Fitting a nanobody to a DUF1858 domain

The surface this nanobody covers is made of short helices and a loop of glycines, cysteine and phenylalanine. It offers exposed backbone for hydrogen bonds, with aromatic side chains close by for packing. The target is a DUF1858 domain-containing protein from an Anaerolineales bacterium.

Target sequence: MMIDSLKLLETCVDDILKSTPLAARFFLNKHTACVGCGFVRFCKLKNVIEAYQFDEKDFLKDLSALEIQNH

Starting nanobody: QVQLQESGGGLVQAGGSLRLSCAASGRTSSINDIGWFRKAPGKEREFVAAINLSDGRTYYADSVKGRFAFSRDNAKNTVYLQMNSLKPEDTAVYYCVANVILGYTPYGAEHEFYWGQGTQVTVSS

Predicted structure:
Amino acid sequence: MMIDSLKLLETCVDDILKSTPLAARFFLNKHTACVGCGFVRFCKLKNVIEAYQFDEKDFLKDLSALEIQNH
Amino acid sequence: QVQLQESGGGLVQAGGSLRLSCAASGRTSSINDIGWFRKAPGKEREFVAAINLSDGRTYYADSVKGRFAFSRDNAKNTVYLQMNSLKPEDTAVYYCVANVILGYTPYGAEHEFYWGQGTQVTVSS
Repeated sequence: MMIDSLKLLETCVDDILKSTPLAARFFLNKHTACVGCGFVRFCKLKNVIEAYQFDEKDFLKDLSALEIQNH
Repeated sequence: QVQLQESGGGLVQAGGSLRLSCAASGRTSSINDIGWFRKAPGKEREFVAAINLSDGRTYYADSVKGRFAFSRDNAKNTVYLQMNSLKPEDTAVYYCVANVILGYTPYGAEHEFYWGQGTQVTVSS
């Protein structure tokens, strides 16, 4: 089942990080401080996109590509 | 170890402003980020805002966004929370919390949290 973009934007970063070790690398490659942040369970993905001024569509496209990777 | 001291609380009428301070001492160079939480009578403790000290990025709970803002004095090891357009529902004890990274894992990091003792904010109608 495809994950709805609206559901993903409302997902806490903590949950994304816990879902796969590829997520930590993704957030590091985007030059965010999320991996070391103590408050990621209170921070929704939409808040990260806004705080770092990412383009929402491009960010979600790149994040969704993690689910396609076999490794 | 890290020690935190909040100040700046008080009594204010609705629509007013207060500035909270969180002064850090001890091993302050090890602090990665600082957050604010609040506890009101009859409610669970809730997240208010956080700032990452490495890049200055801030995050706010929806209930305070646009009304509360972080600032910092790089020379004083102090962060501030400017609270504007205060409402009676903002009444709470406000705590600052510092996060120190103990180490990284494949899924994130392990943390040690240091809490201040809290400062009372009371907003009257």

Every structure and binding outcome here comes from computation, not experiment. Residues are numbered sequentially along each chain, without an antibody numbering scheme. Mutations are always in the binder, and each design is built on and compared with the reference, the best design so far.

The first design modifies the binder through Asp33Gln and Ile101Pro, and its predicted affinity falls sharply. In the reference, CDR1's Asp33 hydrogen-bonds to the backbone of target Gly38 and packs against Cys37 and Phe39, while CDR3's Ile101 rests on target Gly36. The variant has no reliable bound pose. Glutamine removes a charge and proline constrains the backbone, and either could be responsible.

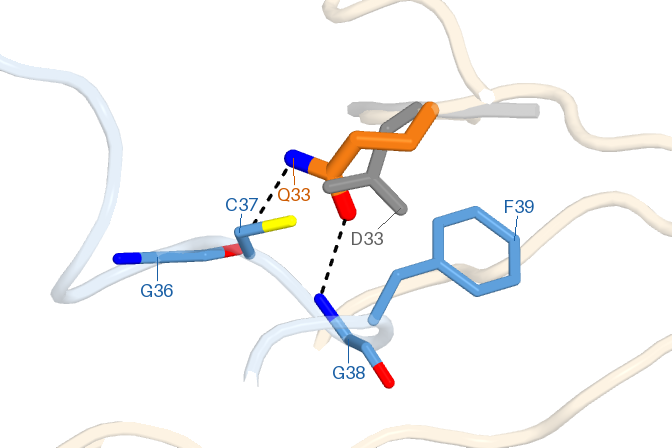
Asp33Gln beside target residues Gly36 to Phe39, with the old side chain gray, the new one orange and the target blue. In every panel, a dashed line is a polar contact in that particular model; a bond that most other predictions lack is treated as absent in the text.

Following His111Tyr and Phe113Tyr, the complex shows much weaker predicted binding. Both original CDR3 residues lie against target Gly38, and Phe113 also touches target Phe39. The model cannot place the variant with confidence, perhaps because the tyrosines crowd this short stretch of loop.

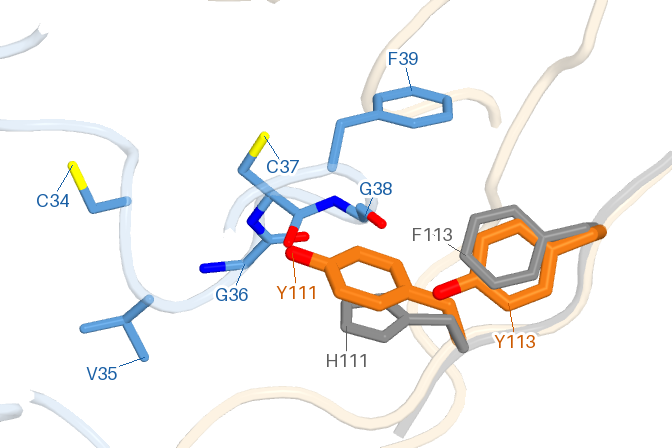
His111Tyr and Phe113Tyr, laid onto the reference pose near target residues Cys34 to Phe39.

After Asn99Asp, the binder is predicted to bind about as before. This CDR3 position keeps its packing on target Gly38 and Phe39, while its hydrogen bond moves from the backbone of Gly36 to that of Gly38. Binder His111 also picks up target Cys37. The exchange looks even, and Asn99 stays.

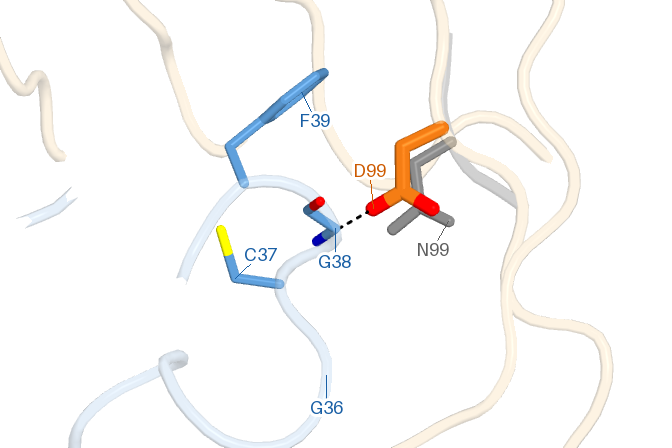
Asn99Asp with target Gly36, Cys37, Gly38 and Phe39.

With His111Tyr alone, predicted affinity falls. Histidine simply rests on target Gly38, whereas tyrosine spreads across Gly36 to Gly38 and hydrogen-bonds to the backbone of Val35 and Cys37. Binder Asn99, however, loses its bond to target Gly36. The larger ring may disturb its neighbors more than its new contacts repay.

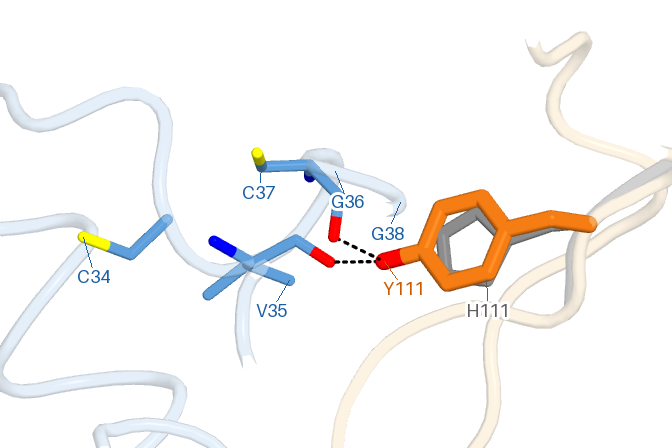
His111Tyr beside target residues Cys34 to Gly38.

Following Arg57Leu and Val97Leu, modelled binding is impaired. In CDR2, Leu57 still packs on target Ala51 and Tyr52 but cannot make arginine's hydrogen bond to the Ala51 backbone. In CDR3, Leu97 keeps valine's contact with target Phe39, while binder Asn99 loses touch with that ring. The missing bond or the added bulk could explain the drop.

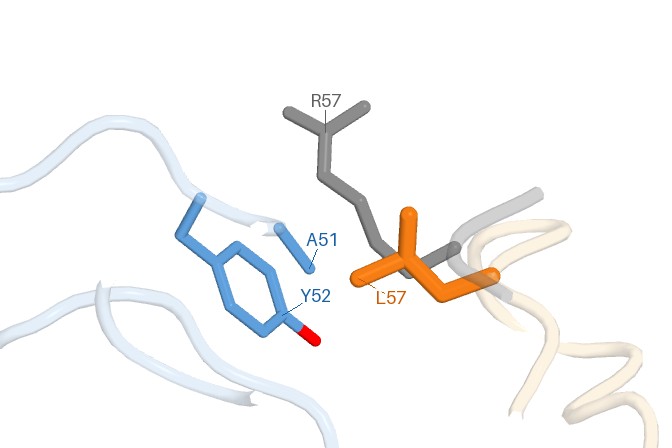
Arg57Leu with target Ala51 and Tyr52.

After Ala50Val, the binder is expected to hold about as tightly. Both side chains pack on target Phe39 from CDR2, though with valine present binder Asn99 no longer does. There seems to be room for a little more hydrocarbon but no reward for it, so the reference keeps alanine.

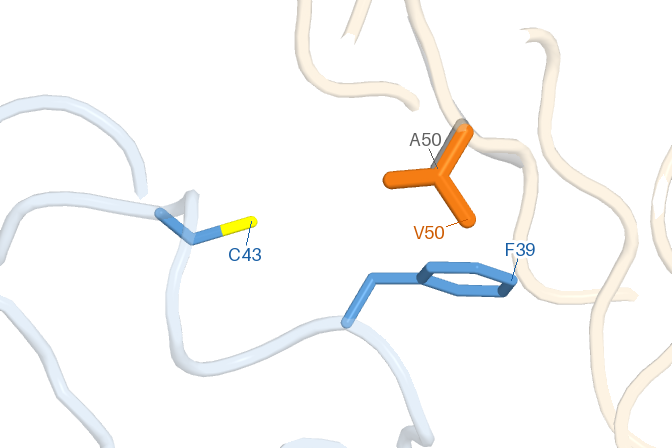
Ala50Val near target Phe39 and Cys43.

Asp33Thr comes next, and computed affinity falls. Threonine still touches target Phe39 but gives up Cys37 and the hydrogen bond to Gly38. Binder Asn32 and Asn99 both lose their bonds to target Gly36, and Asn99 leaves Phe39, although binder Asn52 gains a bond to the backbone of target Ala33. Aspartate's carboxylate, well suited to accepting a bond from a backbone NH, appears to steady the arrangement around the loop.

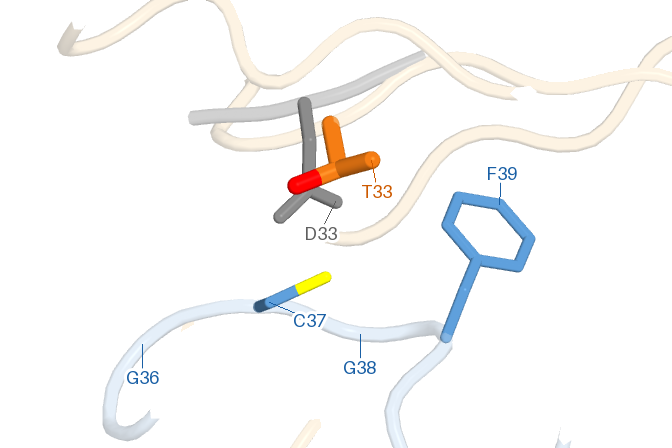
Asp33Thr against the target loop from Gly36 to Phe39.

Following Asp33Glu and Arg57Met, the complex shows weaker predicted binding. Glutamate preserves aspartate's contacts, while methionine keeps target Tyr52 but loses Ala51. Binder Asn99 drops away from target Gly36, Gly38 and Phe39, and binder His111 forms hydrogen bonds to the backbone of the two glycines. The longer acid may displace Asn99, but the loss of arginine could matter as much.

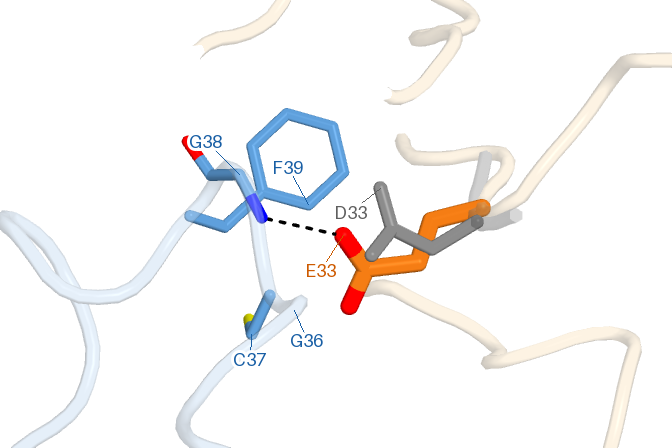
Asp33Glu with target Gly36, Cys37, Gly38 and Phe39.

After Tyr59Asn and His111Thr, the binder is predicted to bind more loosely. CDR2's Tyr59 covers target Cys43, Asn47, Val48 and Ala51, and asparagine trades that packing for a hydrogen bond to the Phe42 backbone. Thr111 touches target Gly36 instead of Gly38. The salt bridge from binder Lys65 to target Glu50 disappears, as does Asn99's contact with target Phe39. Lost packing is a plausible cause, though the mutations cannot be separated.

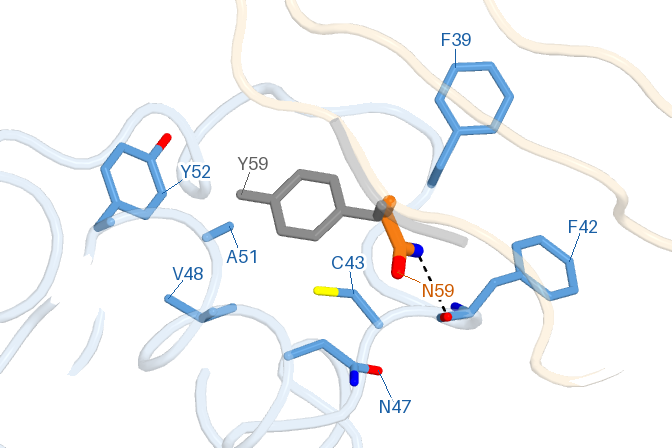
Tyr59Asn among target residues including Phe42, Cys43, Asn47, Val48 and Ala51.

When the binder is modified through His111Phe, its predicted affinity falls. Phenylalanine extends histidine's contact across target Gly36, Cys37 and Gly38, but binder Asn99 loses its bond to Gly36, and both it and binder Phe113 lose target Phe39. As with tyrosine, a six-membered ring seems to fit here at its neighbors' expense.

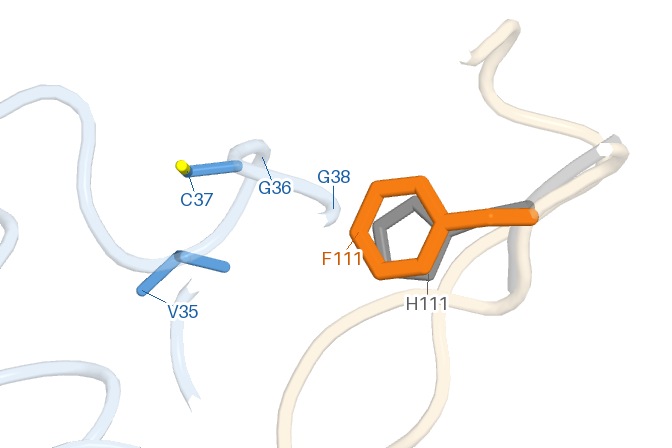
His111Phe beside target residues Val35 to Gly38.

Following Asp55Asn, modelled binding is severely impaired. CDR2's Asp55 hydrogen-bonds to target Tyr52, and with asparagine no dependable pose emerges. The two side chains are nearly the same shape, which suggests that the charge matters: a carboxylate is a stronger acceptor for a tyrosine hydroxyl than an amide is.

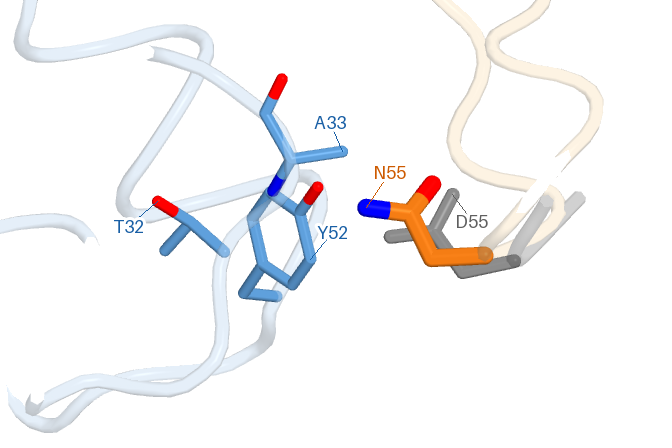
Asp55Asn, laid onto the reference pose near target Thr32, Ala33 and Tyr52.

After Phe113Asn, the binder is predicted to bind tighter. Phenylalanine packs on target Gly38 and Phe39, whereas asparagine makes no lasting contact, so the gains lie elsewhere. Binder Ala109 forms a backbone-to-backbone hydrogen bond with target Val35, His111 replaces Asn99 in bonding to target Gly36, and framework Asp62 makes a salt bridge with target Lys44. Removing the ring may let CDR3 settle along the loop. This design becomes the reference.

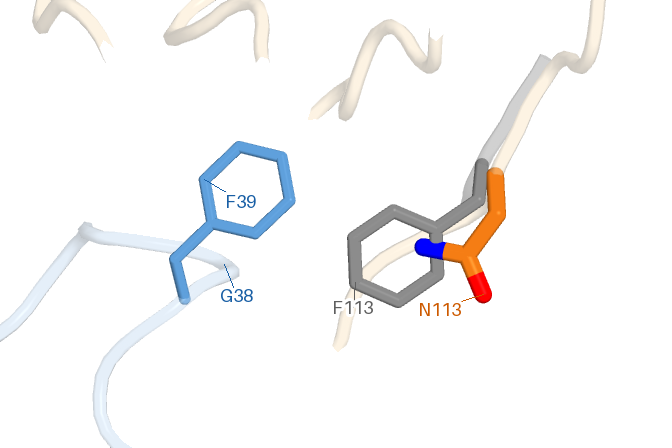
Phe113Asn with target Gly38 and Phe39.

Ser54Thr and Asp55Leu are introduced together, and computed affinity falls steeply. Binder Ser54 only grazes target Ala33, while Asp55 both bonds to and packs on target Tyr52. The variant cannot be placed reliably. Leucine offers no hydrogen bond, which fits the asparagine result, although threonine may contribute.

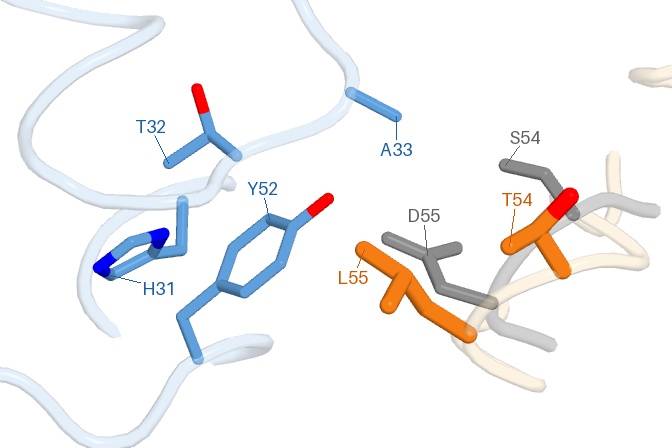
Ser54Thr and Asp55Leu near target His31, Thr32, Ala33 and Tyr52.

Following Ser54Val and Tyr59Leu, the complex shows improved predicted binding. Val54 has no persistent contact where serine brushed target Ala33. Leu59 keeps target Cys43 and Asn47, releases Val48 and Ala51, and reaches Phe42. A compact hydrophobic side chain may suit this patch better than tyrosine, though neither mutation is tested alone. Both join Asn113 in the new reference.

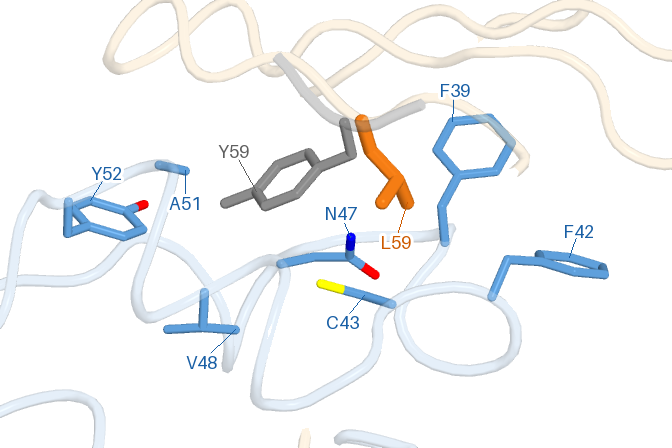
Tyr59Leu among target residues including Phe42, Cys43, Asn47, Val48 and Ala51.

After Asn52Met and Asn113Tyr, the binder is expected to bind far more loosely. In CDR2, methionine packs on target Ala33 and Cys37, which asparagine hardly reaches. Tyr113, unlike Asn113, packs on target Gly38 and Phe39 and bonds to the Gly38 backbone. Binder Asn99 regains its bond to target Gly36, but His111 loses its own, and binder Ala109 loses both Val35 and Gly36. A ring at 113 seems to undo CDR3's closer fit, though methionine may share the blame.

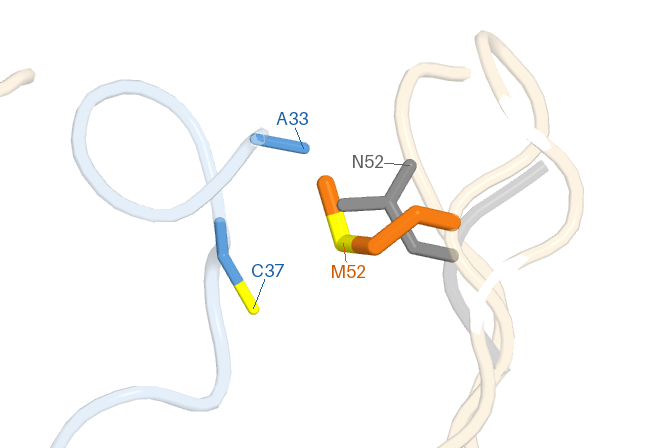
Asn52Met with target Ala33 and Cys37.

With Asp33Trp, predicted affinity drops sharply. The reference aspartate bonds to the backbone of target Gly38 and touches Phe39, while the tryptophan variant yields no trustworthy pose. The indole cannot accept that bond as a carboxylate does, and it is probably too large for the site.

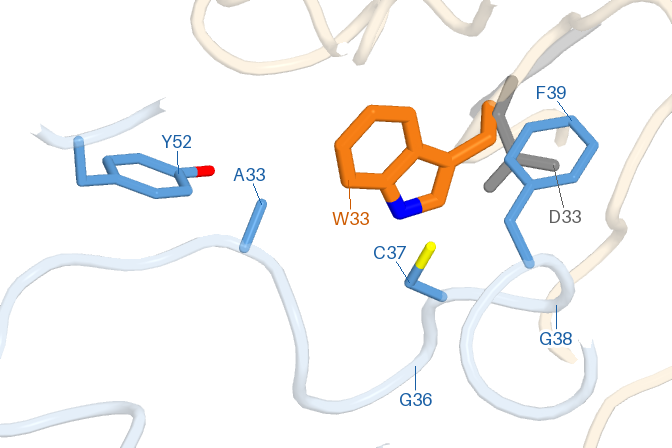
Asp33Trp near target Ala33, Gly36 to Phe39, and Tyr52.

Following Gly35Tyr and Gly108Trp, modelled binding is greatly impaired. Binder Gly35 in CDR1 lies just within reach of target Phe39, and Gly108 in CDR3 just within reach of target Val35. No convincing complex forms. Large rings could collide with the target or distort the binder where glycine leaves room, and either position might be the cause.

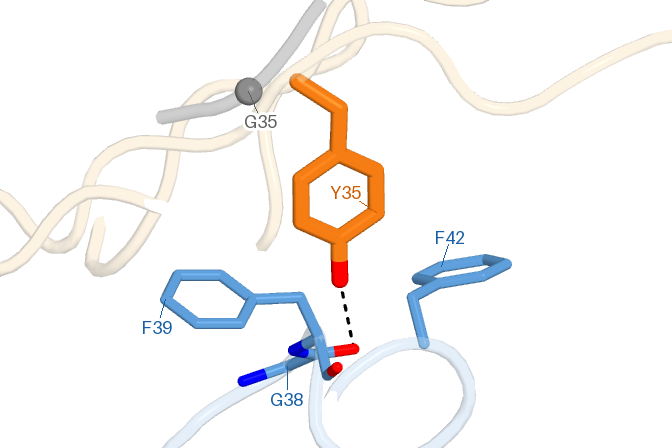
Gly35Tyr with target Gly38, Phe39 and Phe42.

The best design overall carries Ser54Val, Tyr59Leu and Phe113Asn. It is predicted to bind far better than the starting nanobody, with moderate confidence in its modelled interface.

Final sequence: QVQLQESGGGLVQAGGSLRLSCAASGRTSSINDIGWFRKAPGKEREFVAAINLVDGRTLYADSVKGRFAFSRDNAKNTVYLQMNSLKPEDTAVYYCVANVILGYTPYGAEHENYWGQGTQVTVSS

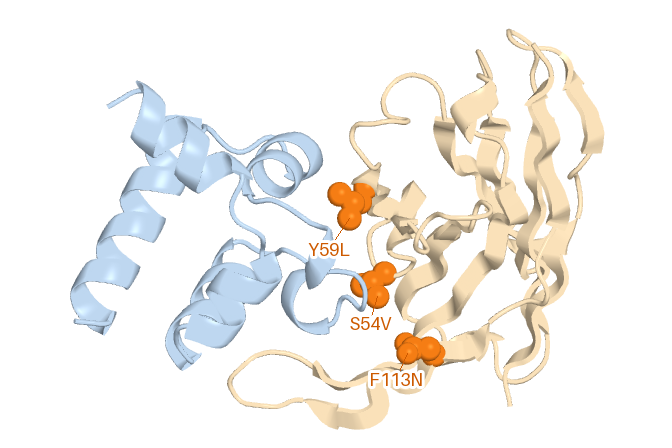
The final complex, with the target pale blue, the binder pale orange and the side chains that differ from the start as orange spheres.

The predictions favor a binder that meets the backbone of the target's Val35 to Gly38 stretch with modest polar groups. Binder Asn32, Asp33 and His111 supply hydrogen bonds there, as does the backbone of Ala109. Position 33 does best as aspartate, 111 as histidine and 113 as asparagine, while 99 tolerated either asparagine or aspartate.

Around target Phe39 and Phe42, the models favor hydrophobic packing from framework Phe37 and Phe47, with Ala50 and Val97 against Phe39 and Leu59 against Phe42. Binder Asp55 appears to need its carboxylate for target Tyr52, with Arg57 packed alongside. At the edges of the final model, binder Asp62 and Lys65 pair with target Lys46 and Glu50, and CDR3's Ile101, Tyr104 and Tyr107 cover target Gly36, Val35 and the patch from Leu17 to Pro21, respectively.

The predictions argue against replacing Asp33 or Asp55 and against crowding the target loop with large rings, especially at binder positions 33, 111 and 113. A side chain that touches more of this target can still lower predicted affinity, apparently by costing its neighbors their fit.